The target is a PIN domain-containing protein from the Patescibacteria group, possibly a single domain of it.

Target sequence: MVPVPKTNIIVDASVVAKWFLADEEDASFALEIKQDFLLQKISISAPLFIFYEVNNLLKSAARSVRIDERGAREAYEGFLDLNFLVYSSKNLLKATLAVALDYNISSYDASYVALSEYLEVPLFTTDKKLLEKVESRFVRDLTSYPLS

Starting minibinder: NEDDDEEFLKLLIRMAEEEIERGNDSIKEALEVMKKVKNLEEAKEALKEMIENGNGDKAFLEFLLQIIKEFQ

Predicted starting complex, target first:
Amino acid sequence: MVPVPKTNIIVDASVVAKWFLADEEDASFALEIKQDFLLQKISISAPLFIFYEVNNLLKSAARSVRIDERGAREAYEGFLDLNFLVYSSKNLLKATLAVALDYNISSYDASYVALSEYLEVPLFTTDKKLLEKVESRFVRDLTSYPLS
Amino acid sequence: NEDDDEEFLKLLIRMAEEEIERGNDSIKEALEVMKKVKNLEEAKEALKEMIENGNGDKAFLEFLLQIIKEFQ
């Protein structure tokens, strides 16, 4: 019997932040994604850039005393234990630069957008500036989860 | 190819500029060095030297090295 393929989505660091920082807005949508992922209802893809961004996000949260240093380390180890489908290639890096220049967005934001276009998979983000600058059918507001 | 390398160096420089704008001032020397390198091999050697000397944010510099490796 052939198993039904899981729905694949992309999340950026803004969505992952809501999993680890209790004071984040709209956490219920991010929590729904996390629960669906842990229940294996969906798969999550991400560019290599997500590892640096989540590390930096947790470091900044510890520096601003939103969490303590031990909590930041434990959160990052918990993040690393998640089984994301991680992508990196020469062509994806070239696409990342092109997207960053074409839309005038950060290289980090561009990495998620480039991956969403490469895989033809929705990217969920809370970044309102990204949503305003990028006209793509794949780039969606977190609050539009789940998929229609 | 040589055109790909030149475009990729632009990505690395852009990432360093963005990191400084995000408040990581320890990257300013790395940015100035990256603007002067002629190719990816020089960029890689400069990054390794800065990491060895403790010059700049190690996590960011190691991330740039990883990005170069994925490009090659």

All structures and binding effects described here are computed, and none is measured.

## Trial 1: F71Q

What does F71Q, at the end of the binder's fourth helix, do to the starting design, our first reference?

Prediction: Computed binding goes down sharply. Glutamine still lies against target K90 and L93, as phenylalanine does. The difference is probably chemical, since an aromatic ring suits leucine and the hydrocarbon stem of lysine better than a polar amide does.

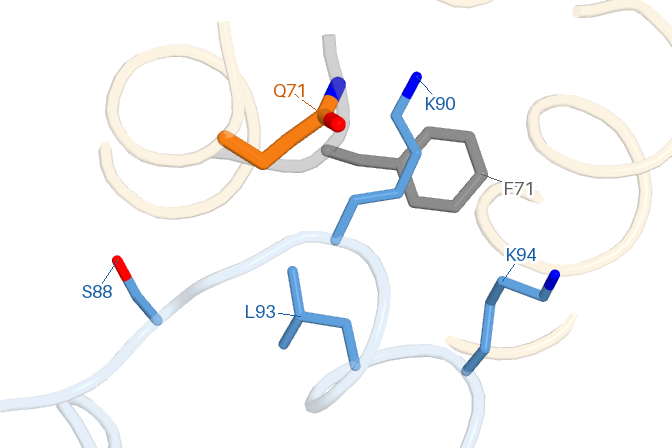
F71Q beside target K90 and L93, with the old side chain gray, the new one orange and target residues blue. Here and below, any dashes link polar atoms that lie close in one sampled model; the description keeps to bonds found in a majority of the models.

## Trial 2: A59M

How does A59M, near the other end of that helix, compare?

Prediction: It outperforms the reference in silico. Alanine only grazes target Y52, whereas methionine settles against it and extends to N55 and N56. The larger nonpolar side chain probably covers surface that alanine leaves open. This design becomes the reference.

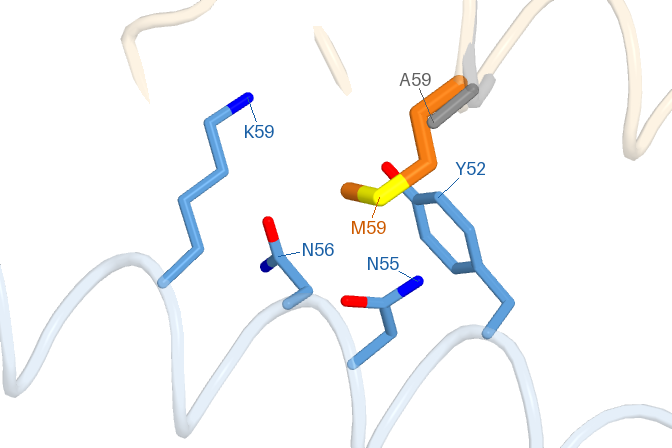
A59M with target Y52, N55, N56 and K59.

## Trial 3: E17Q

What happens when E17Q removes a charge from the binder's first helix?

Prediction: Computed binding is about the same. Neither side chain holds a contact with the target, so the charge seems to matter little. Binder F71 gains contact with target K94, to no evident benefit, and the reference stays.

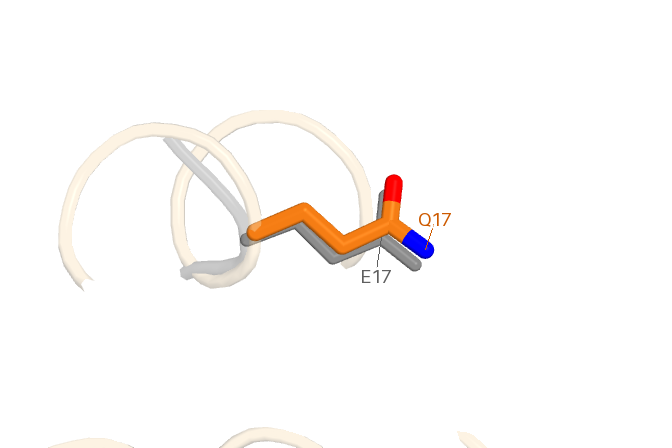
E17Q, with no target residue close enough to draw.

## Trial 4: V37Q

And V37Q, in a loop of the binder?

Prediction: Predicted affinity falls, so valine is kept. Neither residue makes lasting contact with the target, leaving the loss unexplained by the interface. Valine may help support the binder's own fold.

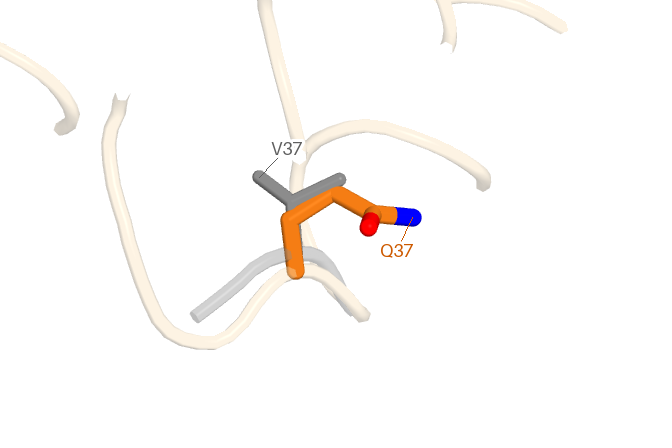
V37Q, with no target residue nearby to show.

## Trial 5: Q66D/I67R/E70D

What follows when Q66D/I67R/E70D alters the fourth helix?

Prediction: The variant underperforms badly in silico and cannot be placed reliably on the target. In the reference, Q66 touches target L48, I67 rests on F49 and L93, and E70 meets L48 and S88. Arginine may be costly among nonpolar neighbors, and aspartates have less reach and favor helices less, but these effects cannot be separated.

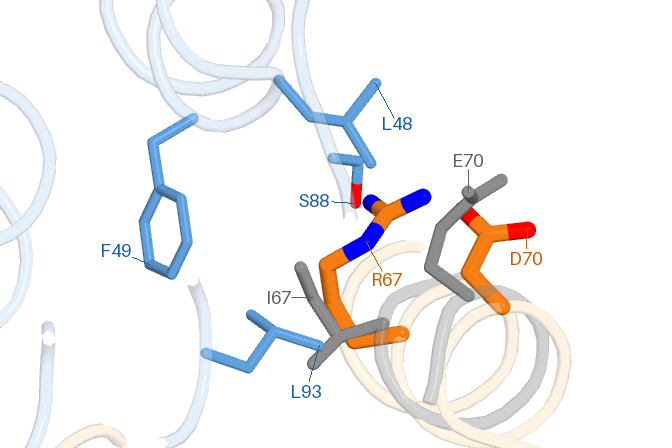
I67R and E70D laid onto the earlier pose, near target L48, F49, S88 and L93.

## Trial 6: R14P/E18M/E19R

How does the first helix respond to R14P/E18M/E19R?

Prediction: Predicted affinity falls steeply, and no dependable binding arrangement emerges. All three original residues form hydrogen bonds with the target: R14 to the backbone of A100 and I105, E18 to S107, and E19 to Y52 and Y108. The replacements probably disrupt this network, and proline may also distort the helix. No single one can be blamed.

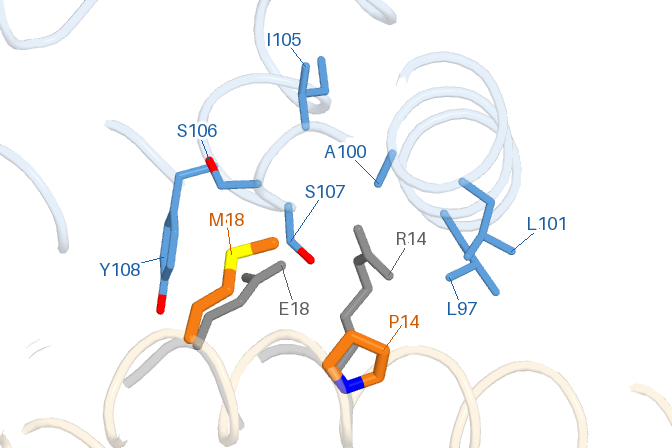
R14P and E18M overlaid on the earlier pose, with target A100, I105, S106 and S107.

## Trial 7: E18K

What if E18K alone reverses a charge on that helix?

Prediction: Computed binding goes far down, leaving the binder's position uncertain. E18 lies against target S106 and S107 and hydrogen-bonds to both the backbone and side chain of S107. A carboxylate can accept bonds from a backbone NH and a hydroxyl; lysine's charged amine cannot, which plausibly explains the loss.

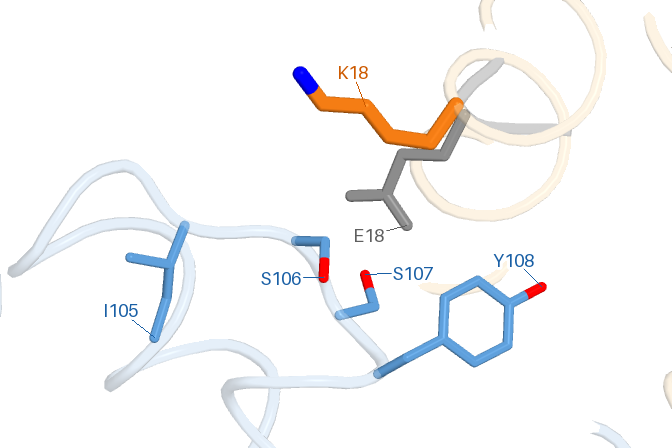
E18K set into the earlier pose, beside target S106 and S107.

## Trial 8: F63N

What comes of F63N, midway along the fourth helix?

Prediction: It underperforms the reference by a wide margin in silico. F63 nestles against target F49 and Y52, forming an aromatic cluster. Small, polar asparagine likely cannot fill that space, and the modelled complex is too uncertain to assign new contacts.

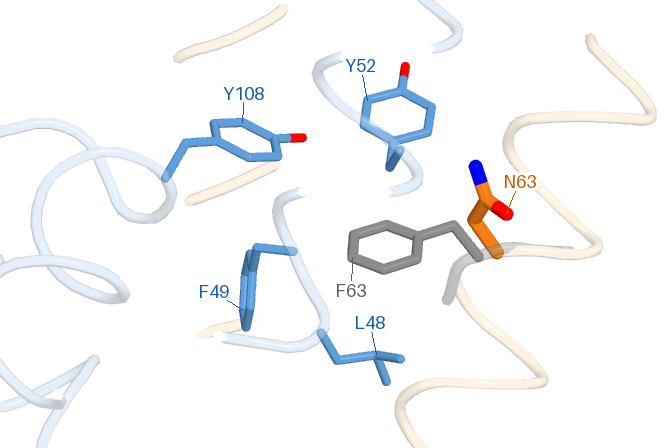
F63N superimposed on the earlier pose, near target F49 and Y52.

## Trial 9: F71E

Returning to the end of that helix, how does F71E fare?

Prediction: Predicted affinity falls heavily, with no trustworthy placement. Glutamate might seem a natural partner for target K90, but F71 also covers L93. Together with F71Q, this suggests that the spot needs nonpolar surface more than a complementary charge.

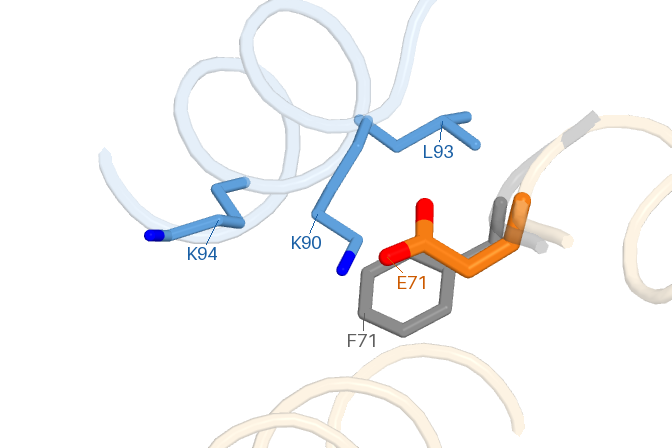
F71E placed on the earlier pose, with target K90, L93 and K94.

## Trial 10: K10L

What is the effect of K10L in the first helix?

Prediction: Computed binding holds roughly steady. Lysine only brushes target L97, while leucine makes fuller contact. The pairing is chemically sensible but seems to add little, perhaps because binder L11 already covers L97. The replacement is not carried forward.

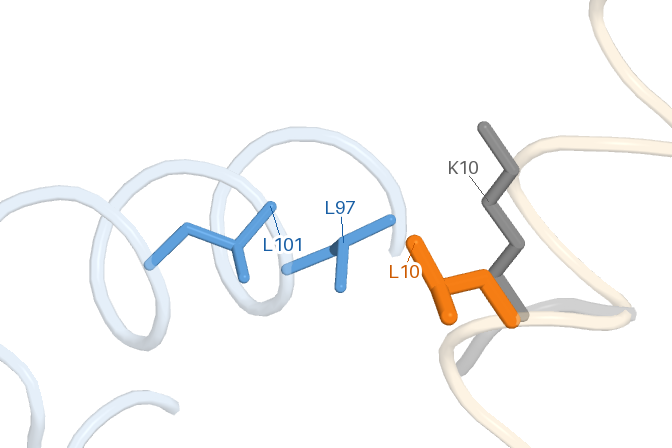
K10L with target L97 and L101.

## Trial 11: E18A

What happens when E18A trims a first-helix side chain to a methyl group?

Prediction: Predicted affinity falls a long way, and the binding geometry becomes unclear. Alanine brings no opposing charge, yet it cannot make glutamate's hydrogen bonds to target S107. This suggests that E18K suffers at least partly from losing glutamate itself.

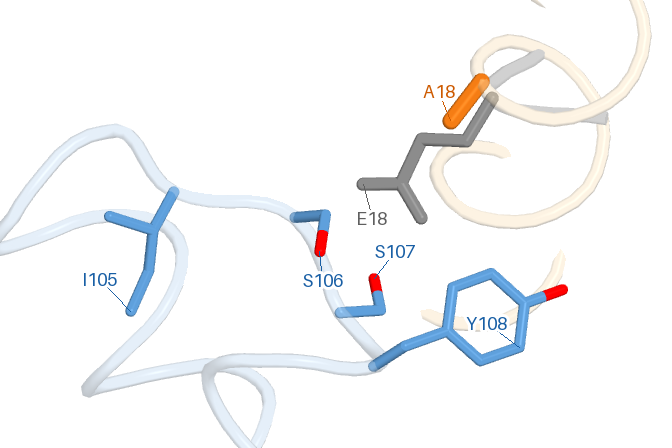
E18A shown on the earlier pose, next to target S106 and S107.

## Trial 12: E18Y/F63Y/E70Y

What do the tyrosines of E18Y/F63Y/E70Y do across both helices?

Prediction: Computed binding goes down greatly, and the model finds no convincing fit. The design gives up the carboxylate that binds target S107, adds a hydroxyl to the ring beside F49 and Y52, and brings bulk toward L48 and S88. Losing E18 could suffice, so we cannot judge the other two tyrosines.

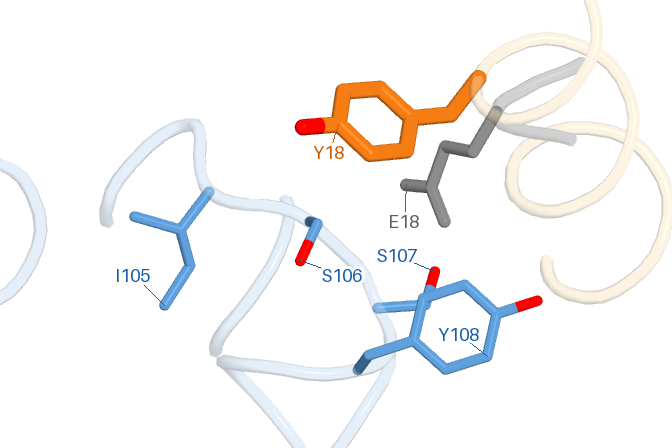
E18Y mapped onto the earlier pose, with target I105, S106, S107 and Y108.

## Trial 13: D4E/E18D/I67F

How about D4E/E18D/I67F, which preserves each position's chemical class?

Prediction: The design underperforms severely in silico. E4 keeps the salt bridge to target K94 and adds one to K90. D18 retains the hydrogen bonds to S107 but no longer fits snugly against it. F67 keeps F49 while trading L93 for L48, which binder Q66 and E70 stop touching. The shorter acid or the bulkier ring may spoil the fit, though neither is tested alone.

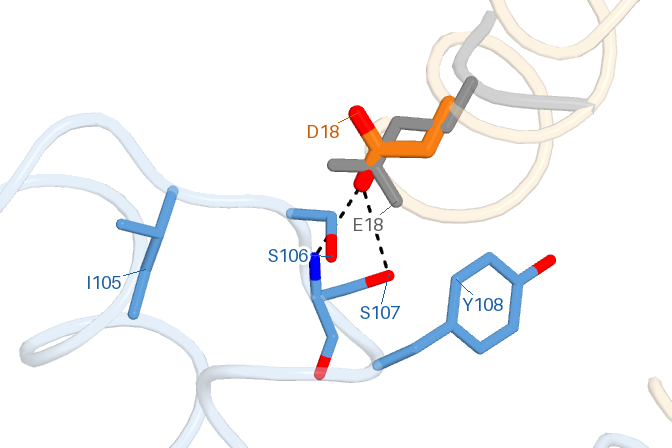
E18D beside target S106 and S107.

## Trial 14: N1S/Q66A/I68V

What results from N1S/Q66A/I68V, which shrinks the binder's first residue and two in the fourth helix?

Prediction: Predicted affinity falls. S1 loses a faint touch on target K90, A66 no longer reaches L48, and position 68 has no stable target contact either way. Binder E70 also leaves L48, and E19 loses its hydrogen bond to Y108, although F63 now touches that tyrosine. Uncovering L48 may contribute, but the cause is not isolated.

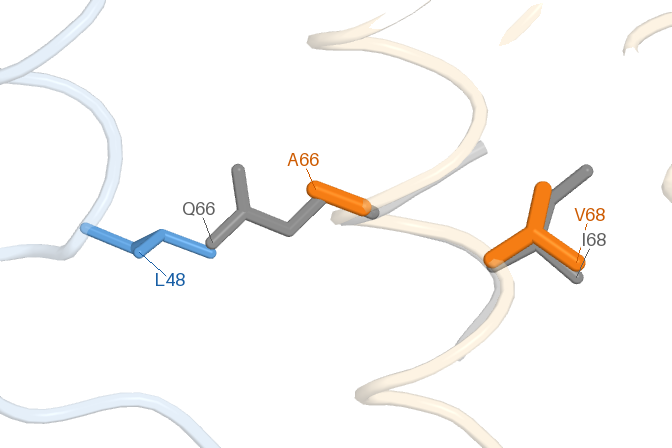
Q66A and I68V, with target L48.

## Trial 15: F63K

What does F63K do in the middle of the fourth helix?

Prediction: Computed binding goes down drastically, with no reliable docking arrangement. Lysine is longer than the asparagine tried earlier, but it offers a charged tip and no ring to target F49 and Y52. Both results point to a need for a large nonpolar group.

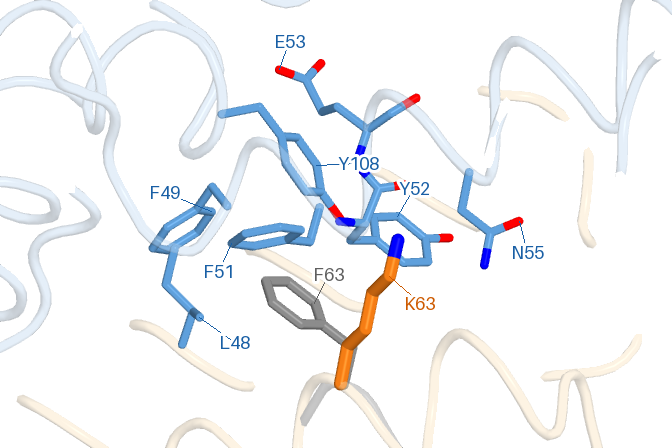
F63K laid over the earlier pose, near target L48, F49, Y52 and E53.

## Trial 16: R14A

How does R14A, in the first helix, compare with the reference?

Prediction: It underperforms in silico, though less than E18A. Arginine rests on target A100 and hydrogen-bonds to the backbone of A100 and I105, while alanine merely skims S107. Arginine's reach and hydrogen-bond donors probably suit these backbone carbonyls, so it stays.

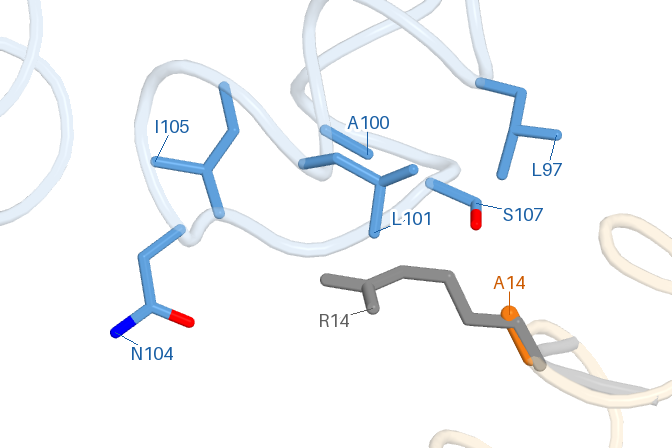
R14A with target A100, I105 and S107.

## Trial 17: E7I/F8L/M15I

What happens with E7I/F8L/M15I, all in the first helix?

Prediction: Predicted affinity rises, making this the reference. Position 7 exchanges a glancing contact with target L97 for a fuller one with K94, while L8 touches L93 less than phenylalanine does. I15 keeps methionine's contact with F49 and adds S107 and Y108. Binder E19 also settles against Y52, and F63 against Y108. Closer nonpolar packing is a plausible reason, but the credit belongs to the set.

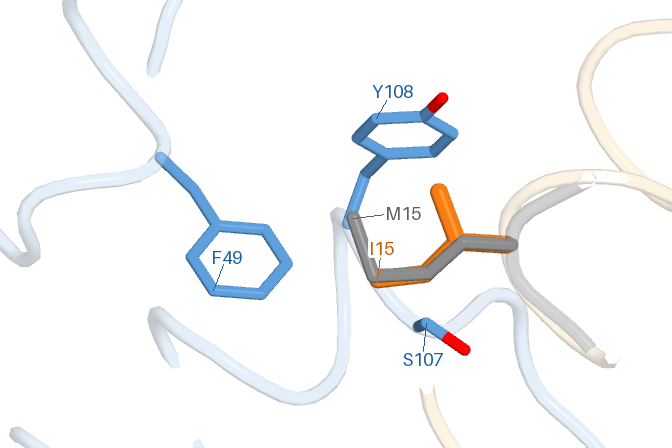
M15I with target F49, S107 and Y108.

## Trial 18: M59V

What does M59V, early in the fourth helix, do to this reference?

Prediction: Computed binding is essentially unchanged. Valine stays against target Y52 but gives up N55 and N56. This suggests that the earlier gain over alanine comes mainly from covering Y52. Methionine is retained.

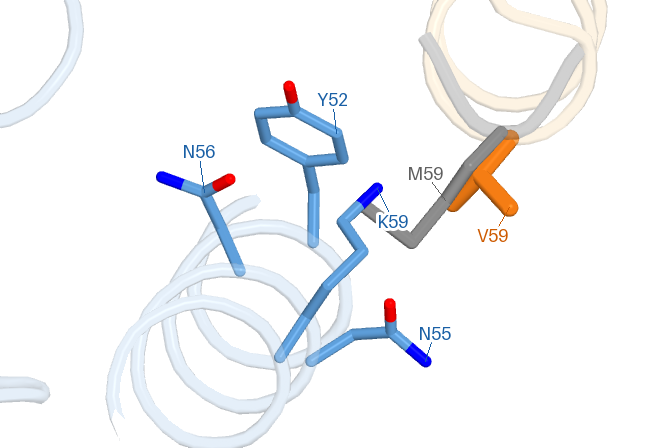
M59V with target Y52, N55, N56 and K59.

## Trial 19: D57E

And D57E, in the loop before the fourth helix?

Prediction: The variant roughly matches the reference in silico. Both acids form a salt bridge with target K59, whose flexibility probably accommodates either length. Aspartate stays.

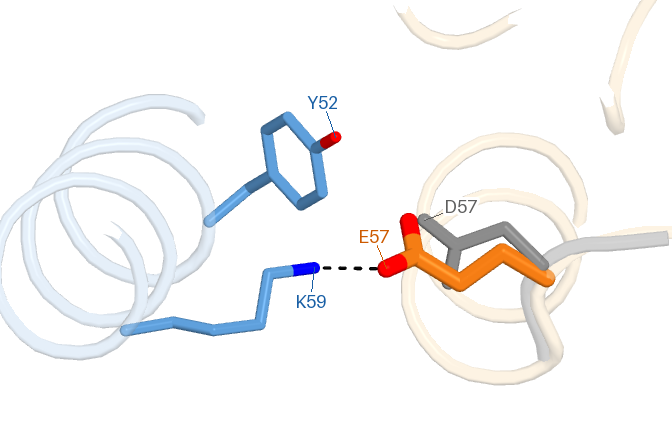
D57E with target Y52 and K59.

## What the predictions favor

The best design carries E7I/F8L/M15I/A59M. It far outperforms the starting design in silico, and its interface is modelled with confidence.

Final sequence: NEDDDEILLKLLIRIAEEEIERGNDSIKEALEVMKKVKNLEEAKEALKEMIENGNGDKMFLEFLLQIIKEFQ

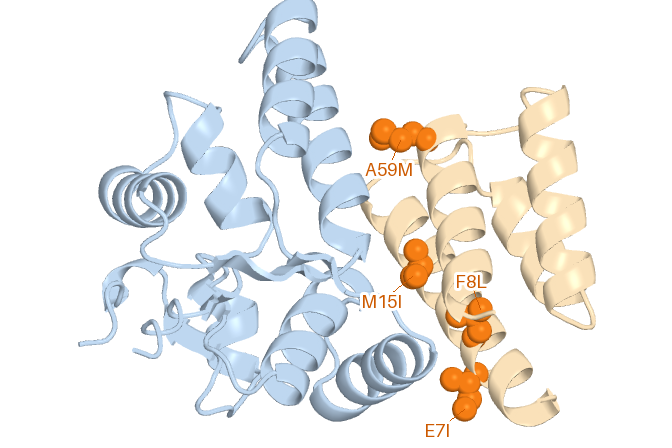
The final complex, with the target pale blue, the binder pale orange and the side chains that differ from the start as orange spheres.

The predictions favor nonpolar side chains over target F49, Y52 and L93. On the binder, that means phenylalanine at 63 and 71, and methionine or valine at 59. I67 and I15 also cover this surface, although their support, like that for I7 and L8, comes only from combined replacements.

Beside this patch, the target's A100 to Y108 stretch calls for hydrogen-bonding partners: above all binder E18 for S107, then R14 for the backbone of A100 and I105. Either acid serves at binder position 57, opposite target K59.

The changes to avoid are polar or charged replacements at binder positions 63 and 71, loss of E18 or R14, and glutamine at 37, which lowers predicted affinity even without touching the target.